Researcher: The target is bL21, a protein of the bacterial large ribosomal subunit. What is the site like?

Modeller: It consists mostly of strands, with some loop residues, and mixes hydrophobic and charged side chains. The structures, and every verdict on whether a mutation helps or harms binding, are computed rather than measured.

Researcher: Here is the target: MYAIIEESGGQRIVEQGEDILVDLLEQGQAQKGAKLTFDKVLVVGETGGSAKIGAPYVGGASVTAEVVEPVVMGDKVFIHKFRSKKGYNRKTGHRQRFTHVKITGIHG

The starting binder is this nanobody: EVQLVESGGGLVQPGGSLRLSCAASGFTFSLAALSWVRQAPGKGLEWVATIIILLNLIYYVDSVKGRFTISRDNAKKSLYLQMNSLRAEDTAVYYCARVNFFIRPDGYPGLIIHRGQGTLVTVSS

Predicted starting complex, target first:
């Protein structure tokens, strides 16, 4: 079972037990074990099976997660479809702070 | 435990070809976003190509379009990079990376969450 959620200004594929990095929660002050719920669920599906597709969200669906580390450093790269002239891609070797969470459940 | 193991690097002349492989384990391969990134000596990481496996979406940096092809084998949990018409500026350590992928109106930022130790590609006369 997987979900596509809207989170941190973007969309991502998640499955139960997966570790993901999200935008820094509470300016890095979130506690280990703090619980999160992502309720903007675009798709709920089975790997190799059928999927529920929202319009835009799957009603009553949610994804739960738990903070593993409130602050980690991550290397960010831009996978290109960047609009030219609006802003040059910065060199992405600069690390940014994120919150490490683990997906604990997909409900829907 | 997540593991990404690159292979297939070597010495090749300009205009030559090389195929890189990456064996993946410790995550659901079919749900992953996987990238090739490279690092030339003394330089930062450069994104090369990405595949979002579930959606079969493929992206390349402009400098490799038409020359490089990213592909995968879901049964073997393997990612590939076919590199043709190689140039001296393609010389780098190439890494297979699992990325946290964001689909956004202003671009597709990818965050490297795991990468292998890399495989060296040298393009030289």
């Amino acid at each position: 079972m997987y979900a596509i959620i809207e989170e941190s200004g973007g969309q991502r594929i998640v499955e139960q037990g997966e570790d993901i990095l999200v935008d820094l929660l509470e300016q890095g002050q979130a506690q280990k074990g703090a619980k999160l719920t992502f309720d903007k669920v675009l798709v709920v599906g089975e790997t190799g099976g059928s999927a529920k597709i929202g319009a835009p969200y799957v009603g009553g669906a949610s994804v739960t997660a738990e903070v593993v580390e409130p602050v980690v450093m991550g290397d960010k790269v831009f996978i290109h479809k960047f609009r030219s002239k609006k802003g040059y891609n910065r060199k992405t070797g600069h690390r940014q702070r994120f919150t490490h969470v683990k997906i604990t459940g997909i409900h829907g | 435990e997540v593991q990404l193991v690159e292979s297939g690097g070597g010495l090749v002349q300009p205009g030559g070809s090389l195929r890189l492989s990456c064996a993946a384990s410790g995550f659901t391969f079919s749900l992953a976003a996987l990238s090739w990134v490279r690092q030339a000596p003394g330089k930062g990481l450069e994104w090369v190509a990405t595949i979002i496996i579930l959606l079969n979406l493929i992206y390349y940096v402009d400098s490799v379009k038409g020359r490089f092809t990213i592909s995968r084998d879901n049964a073997k949990k393997s990612l590939y990079l076919q590199m043709n018409s190689l140039r001296a500026e393609d010389t780098a350590v190439y890494y297979c990376a699992r990325v946290n992928f964001f689909i956004r109106p202003d671009g597709y930022p990818g965050l490297i969450i795991h990468r292998g130790q890399g495989t060296l590609v040298t393009v030289s006369s």

Numbering is sequential along each chain, not by an antibody scheme. Take T28V with I52L. In CDR1, Thr28 hydrogen-bonds to target Glu15, while Ile52 in CDR2 grazes target Ile13.

Modeller: The predicted effect is strongly negative, and no reliable pose emerges. Valine lacks threonine's hydroxyl, so losing that hydrogen bond may matter, though I52L could contribute.

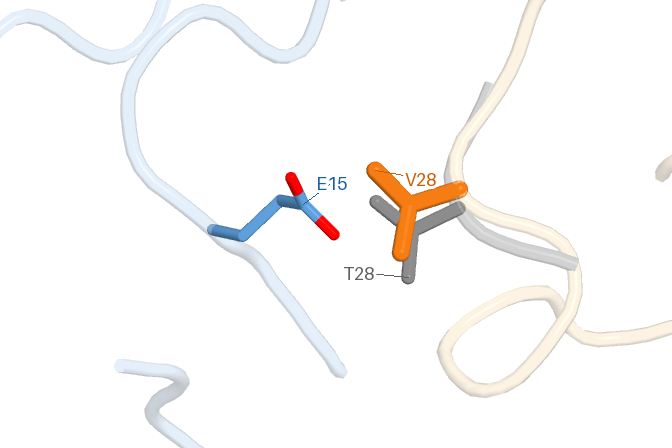
T28V beside target Glu15, with the old side chain gray, the new one orange and target residues blue. Each close-up shows one of several predicted models, with close polar atoms joined by dashes; a bond that most other predictions lack is treated as absent in the text.

Researcher: What about L31W with I112D? Leu31 rests against target Tyr2, Ile13 and Glu15. In CDR3, Ile112 contacts target Val77 and shares a backbone hydrogen bond with Asp75.

Modeller: They are predicted to diminish binding sharply, leaving the pose uncertain. Tryptophan may be too bulky there, and aspartate would bring negative charge near target Asp75.

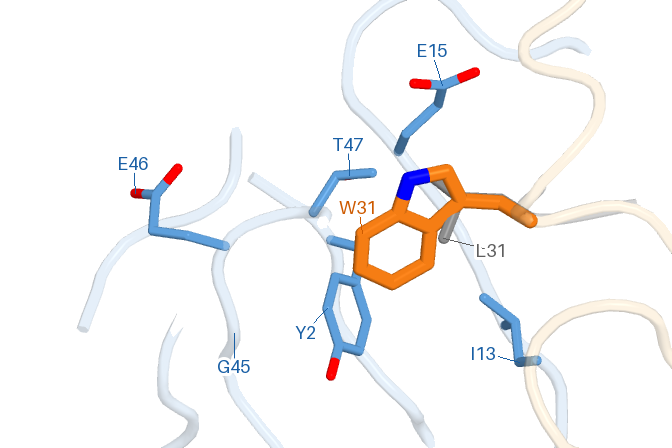
L31W laid onto the earlier pose, near target Tyr2, Ile13 and Glu15.

Researcher: And Y108M with I112N? Tyr108 only brushes target Ile79, and Ile112 has the contacts just described.

Modeller: This pair is predicted to be deleterious. Without a dependable pose, the contacts cannot tell us why.

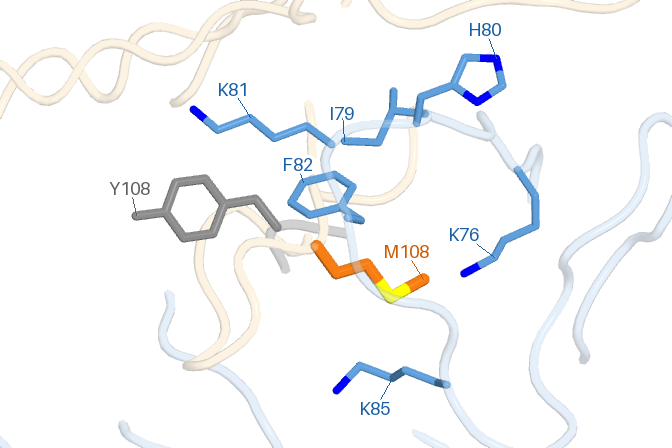
Y108M near target Ile79, His80 and Phe82.

Researcher: Still on the starting design, consider S35D with F102R. Ser35 grazes target Ile79, and Phe102 lies against target Arg12.

Modeller: The predicted effect is positive, making this the best design so far. Asp35 just reaches target His80, while Arg102 forms salt bridges with target Glu7 and Asp23, plausibly outweighing repulsion from Arg12. Contacts also shift elsewhere: binder Trp47 and Tyr108 engage target His80, and the backbone bonds to target Asp75 and Val77 disappear. Neither mutation can take sole credit.

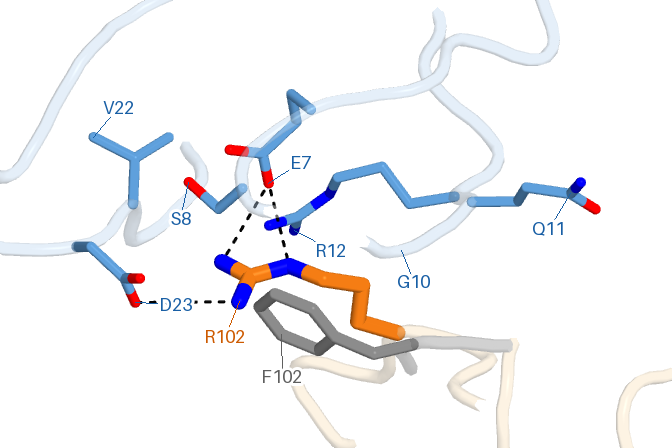
F102R among target Glu7, Arg12 and Asp23.

Researcher: On that background, what do I103F, Y108A and I112F do? Ile103 pairs with the backbone of target Gln11, Tyr108 leans on target His80 and Phe82, and Ile112 now hardly meets target Asp75.

Modeller: They are predicted to be highly deleterious, with no trustworthy pose. Removing the tyrosine ring probably costs packing, and the added phenylalanines may be hard to accommodate.

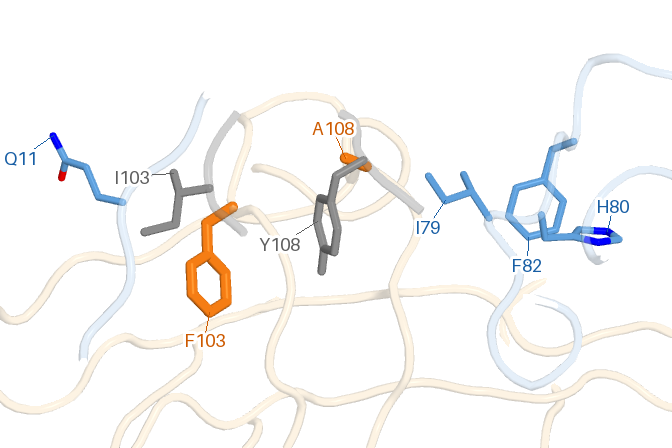
Y108A and I103F with target Gln11, Ile79, His80 and Phe82.

Researcher: How about N100Y with R102K? Asn100 hydrogen-bonds to target Arg12 and the Leu21 backbone, and Arg102 bridges target Glu7 and Asp23.

Modeller: They are predicted to diminish binding. Tyr100 keeps the bond to target Arg12 and packs against Ile20 and Leu21, but loses the bond to the backbone. Lys102 pairs with target Asp23 but not Glu7. The packing apparently fails to repay the lost polar contacts.

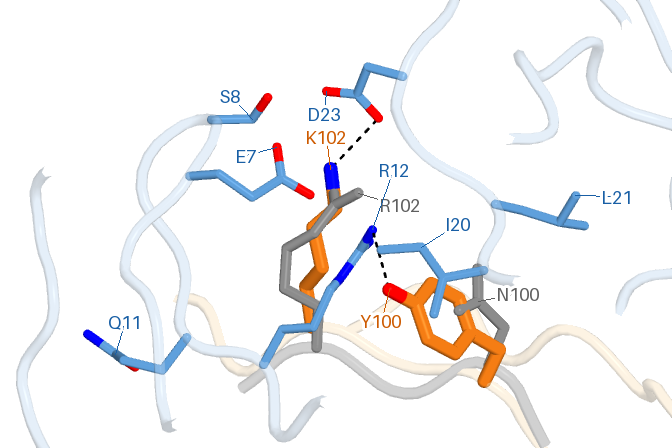
R102K and N100Y near target Glu7, Arg12, Leu21 and Asp23.

Researcher: Now take P109D, L111I and I112P. Pro109 skims target Ile79 and Gln96, Leu111 contacts target Gly74, Asp75 and Phe98, and Ile112 grazes target Asp75.

Modeller: Together they are predicted to boost binding, and all are carried forward. Asp109 makes a backbone hydrogen bond with target His80, Ile111 sits against target Val77 and Phe98, and Pro112 meets target Phe78. This stretch of CDR3 seems to fit the target strand more closely.

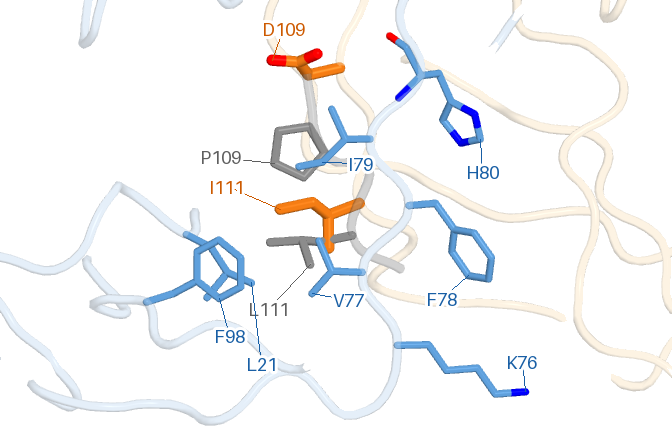
L111I and P109D beside target Val77, His80 and Phe98.

Researcher: What follows from D35S, R104K and P112I? Asp35 lightly touches target His80, Arg104 skims the target's Ser8 to Gly10, and Pro112 rests on target Phe78.

Modeller: This variant is predicted to be beneficial and becomes the best design so far. Ser35 has no steady contact, Lys104 hydrogen-bonds to the backbone of target Ser8, and Ile112 regains its backbone bond with target Asp75, which proline could not donate. Binder Trp47 and Thr50 also settle against target Ile79. Any of these gains may help, and Asp35 appears dispensable.

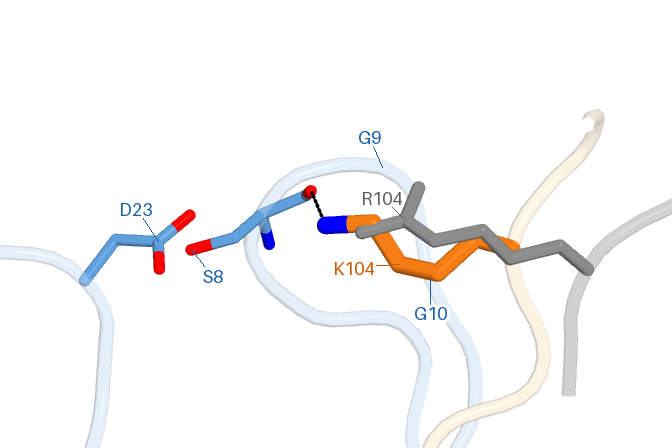
R104K near target Ser8, Gly9, Gly10 and Asp23.

Researcher: Consider R102I with I111H. Arg102 pairs with target Asp23 but lies near the positive Arg12 and Lys76. Ile111 contacts target Leu21 and Phe98.

Modeller: Here the predicted effect is negative. Ile102 touches target Gly10 and Arg12, and His111 touches target Lys76 and Phe98. Relieving the repulsion probably does not make up for losing the salt bridge and the hydrophobic contact with Leu21.

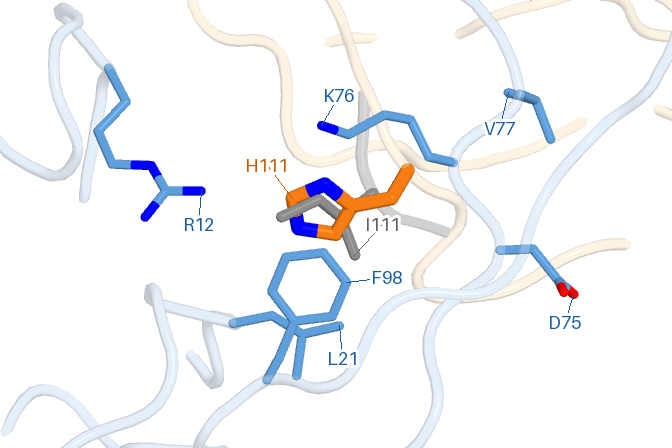
I111H among target Leu21, Lys76 and Phe98.

Researcher: And Y59I, D109N and I113F? Tyr59 lies against target Ile79 and His80, Asp109 against target Lys76, and Ile113 against target Leu21.

Modeller: The combination is predicted to be deleterious. Ile59 keeps only target Ile79, while Asn109 adds target Phe78 and Phe113 adds target Asp19 and His100. Removing a negative charge beside Lys76 may be costly, but the contacts give no clear answer.

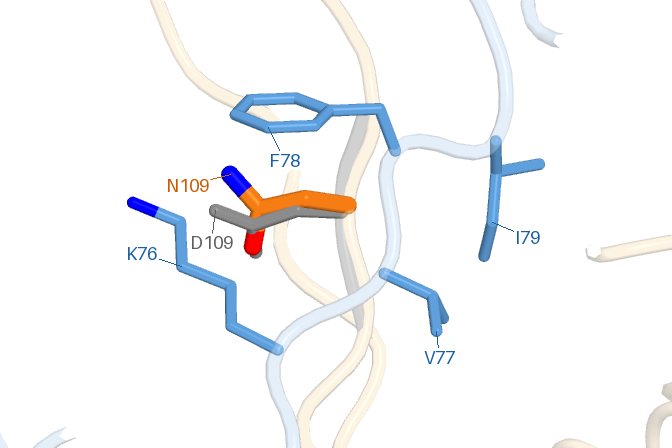
D109N beside target Lys76 and Phe78.

Researcher: What about I52V with Y59T? Ile52 grazes target Ile13, and Tyr59 still contacts target Ile79 and His80.

Modeller: These are predicted to boost binding, and both are kept. Val52 still only grazes target Ile13, and Thr59 scarcely reaches target Ile79. The contacts do not explain the gain, though smaller side chains might let neighbours settle.

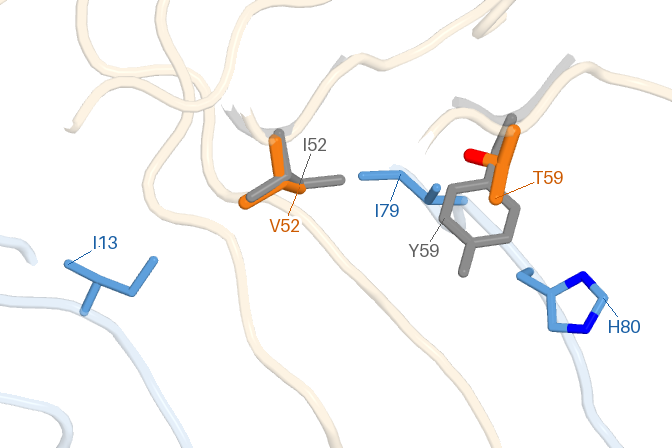
Y59T and I52V with target Ile13, Ile79 and His80.

Researcher: From there, take G107L with I111Q. Gly107 skims the target's His80 to Phe82, and Ile111 sits on target Leu21 and Phe98.

Modeller: Their predicted effect is negative. Both new residues keep the same neighbours, but glutamine puts a polar amide against a hydrophobic patch, a likely penalty. Binder Asp106 gains a salt bridge with target Arg83, while Lys104 loses the one it now has with target Asp23.

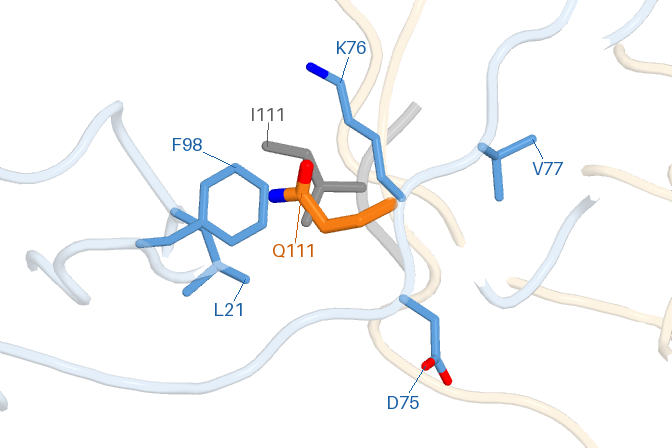
I111Q beside target Leu21 and Phe98.

Researcher: How do G107Y, Y108A and I111L fare? Gly107 and Ile111 start as before. Tyr108 makes backbone bonds with target Ile79 and His80, and packs against both and Phe82.

Modeller: They are predicted to diminish binding. Tyr107 reaches target Phe78 and Leu111 adds target Lys76, but Ala108 retains only the backbone bond with target Ile79. A ring at 107 seemingly cannot replace the one at 108.

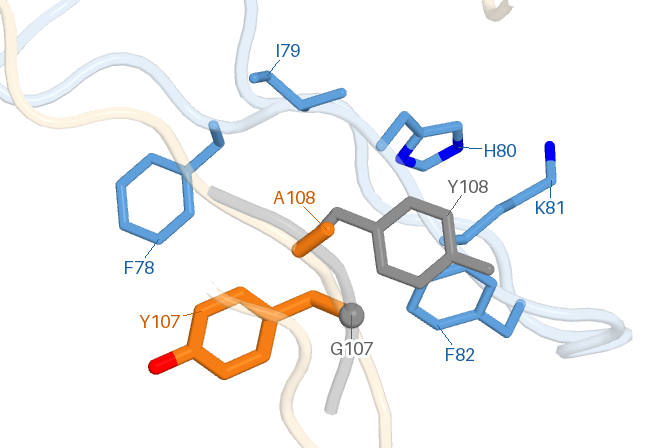
Y108A and G107Y along target Phe78 to Phe82.

Researcher: What of T50F, I111M and I112R? Thr50 contacts target Ile79, Ile111 contacts target Leu21 and Phe98, and Ile112 pairs with the backbone of target Asp75.

Modeller: The predicted effect is strongly negative, and the binder shifts position. Phe50 has no stable contact, Met111 only brushes target Leu21 and Asp75, and Arg112 moves to target Asp19 and Leu21. Binder Trp47 also leaves target Ile79. The larger side chains may not fit the previous arrangement.

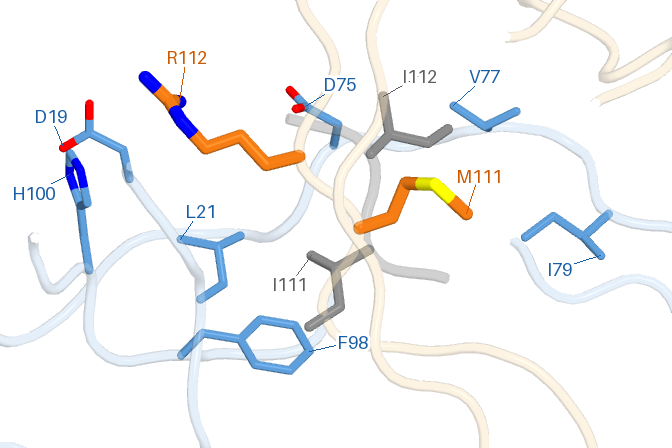
I112R and I111M near target Asp19, Leu21, Asp75 and Phe98.

Researcher: And S30F with K104P? Ser30 grazes target Thr47, and Lys104 forms a salt bridge with target Asp23.

Modeller: That variant is predicted to be deleterious. Phe30 gains no contact, and Pro104 merely skims target Gly9, Gly10 and Phe82. The salt bridge goes, as does the bond from binder Asn100 to target Arg12, perhaps because proline reshapes the loop.

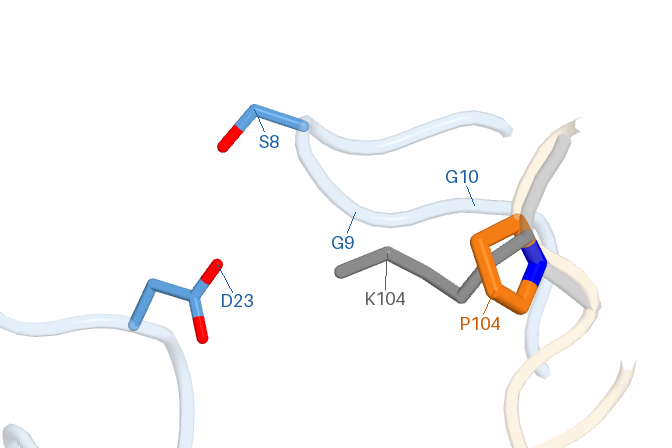
K104P near target Gly9, Gly10 and Asp23.

Researcher: What about T50S with I111L? Thr50 rests on target Ile79, and Ile111 on target Leu21 and Phe98.

Modeller: The pair is predicted to diminish binding. Those contacts persist and Leu111 adds target Lys76, but binder Lys104 loses target Asp23 and lies near Lys76. Trading attraction for repulsion may explain the result.

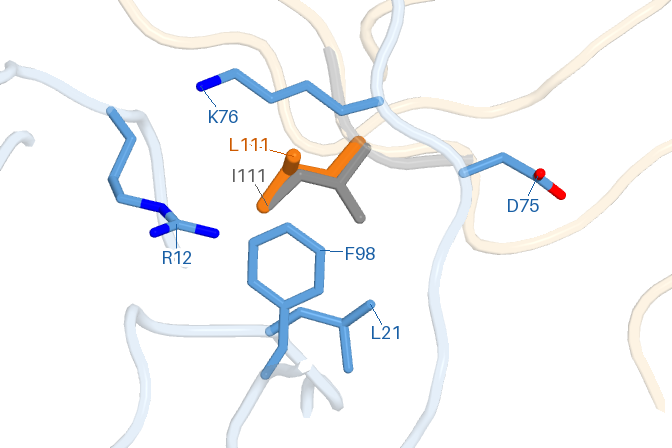
I111L among target Leu21, Lys76 and Phe98.

Researcher: Which design is best overall?

Modeller: The one carrying I52V, Y59T, F102R, R104K, P109D and L111I. Relative to the start, their combined predicted effect is strongly positive.

Its sequence is: EVQLVESGGGLVQPGGSLRLSCAASGFTFSLAALSWVRQAPGKGLEWVATIVILLNLITYVDSVKGRFTISRDNAKKSLYLQMNSLRAEDTAVYYCARVNFRIKPDGYDGIIIHRGQGTLVTVSS

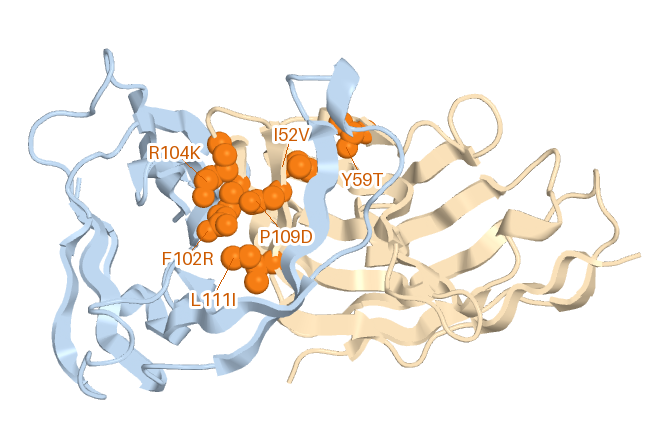
The whole complex, with the target pale blue, the binder pale orange and side chains that differ from the start as orange spheres.

Researcher: So what does this target want from a binder?

Modeller: The predictions favor a CDR3 that pairs its backbone with the target's: Ile103 with target Gln11, and Asp106, Tyr108, Gly110 and Ile112 along target Asp75 to Phe82. They favor an aromatic ring at 108, isoleucine at 111 against target Leu21 and Phe98, and complementary charges, with Arg102 and Lys104 at target Asp23, Asp109 at target Lys76, and Arg98 at target Glu18. Binder Thr28 and Asn100 add hydrogen bonds, Leu31 and Leu54 cover target Tyr2, and Trp47, Thr50 and Phe101 cover target Ile79, with compact residues at binder positions 52 and 59.

Because the mutations come in groups, each preference is an inference. On the binder, the predictions argue against removing positive charge at 102 or 104, trimming 108 to alanine, placing polar residues at 111, and putting polar, charged or aromatic side chains at 112.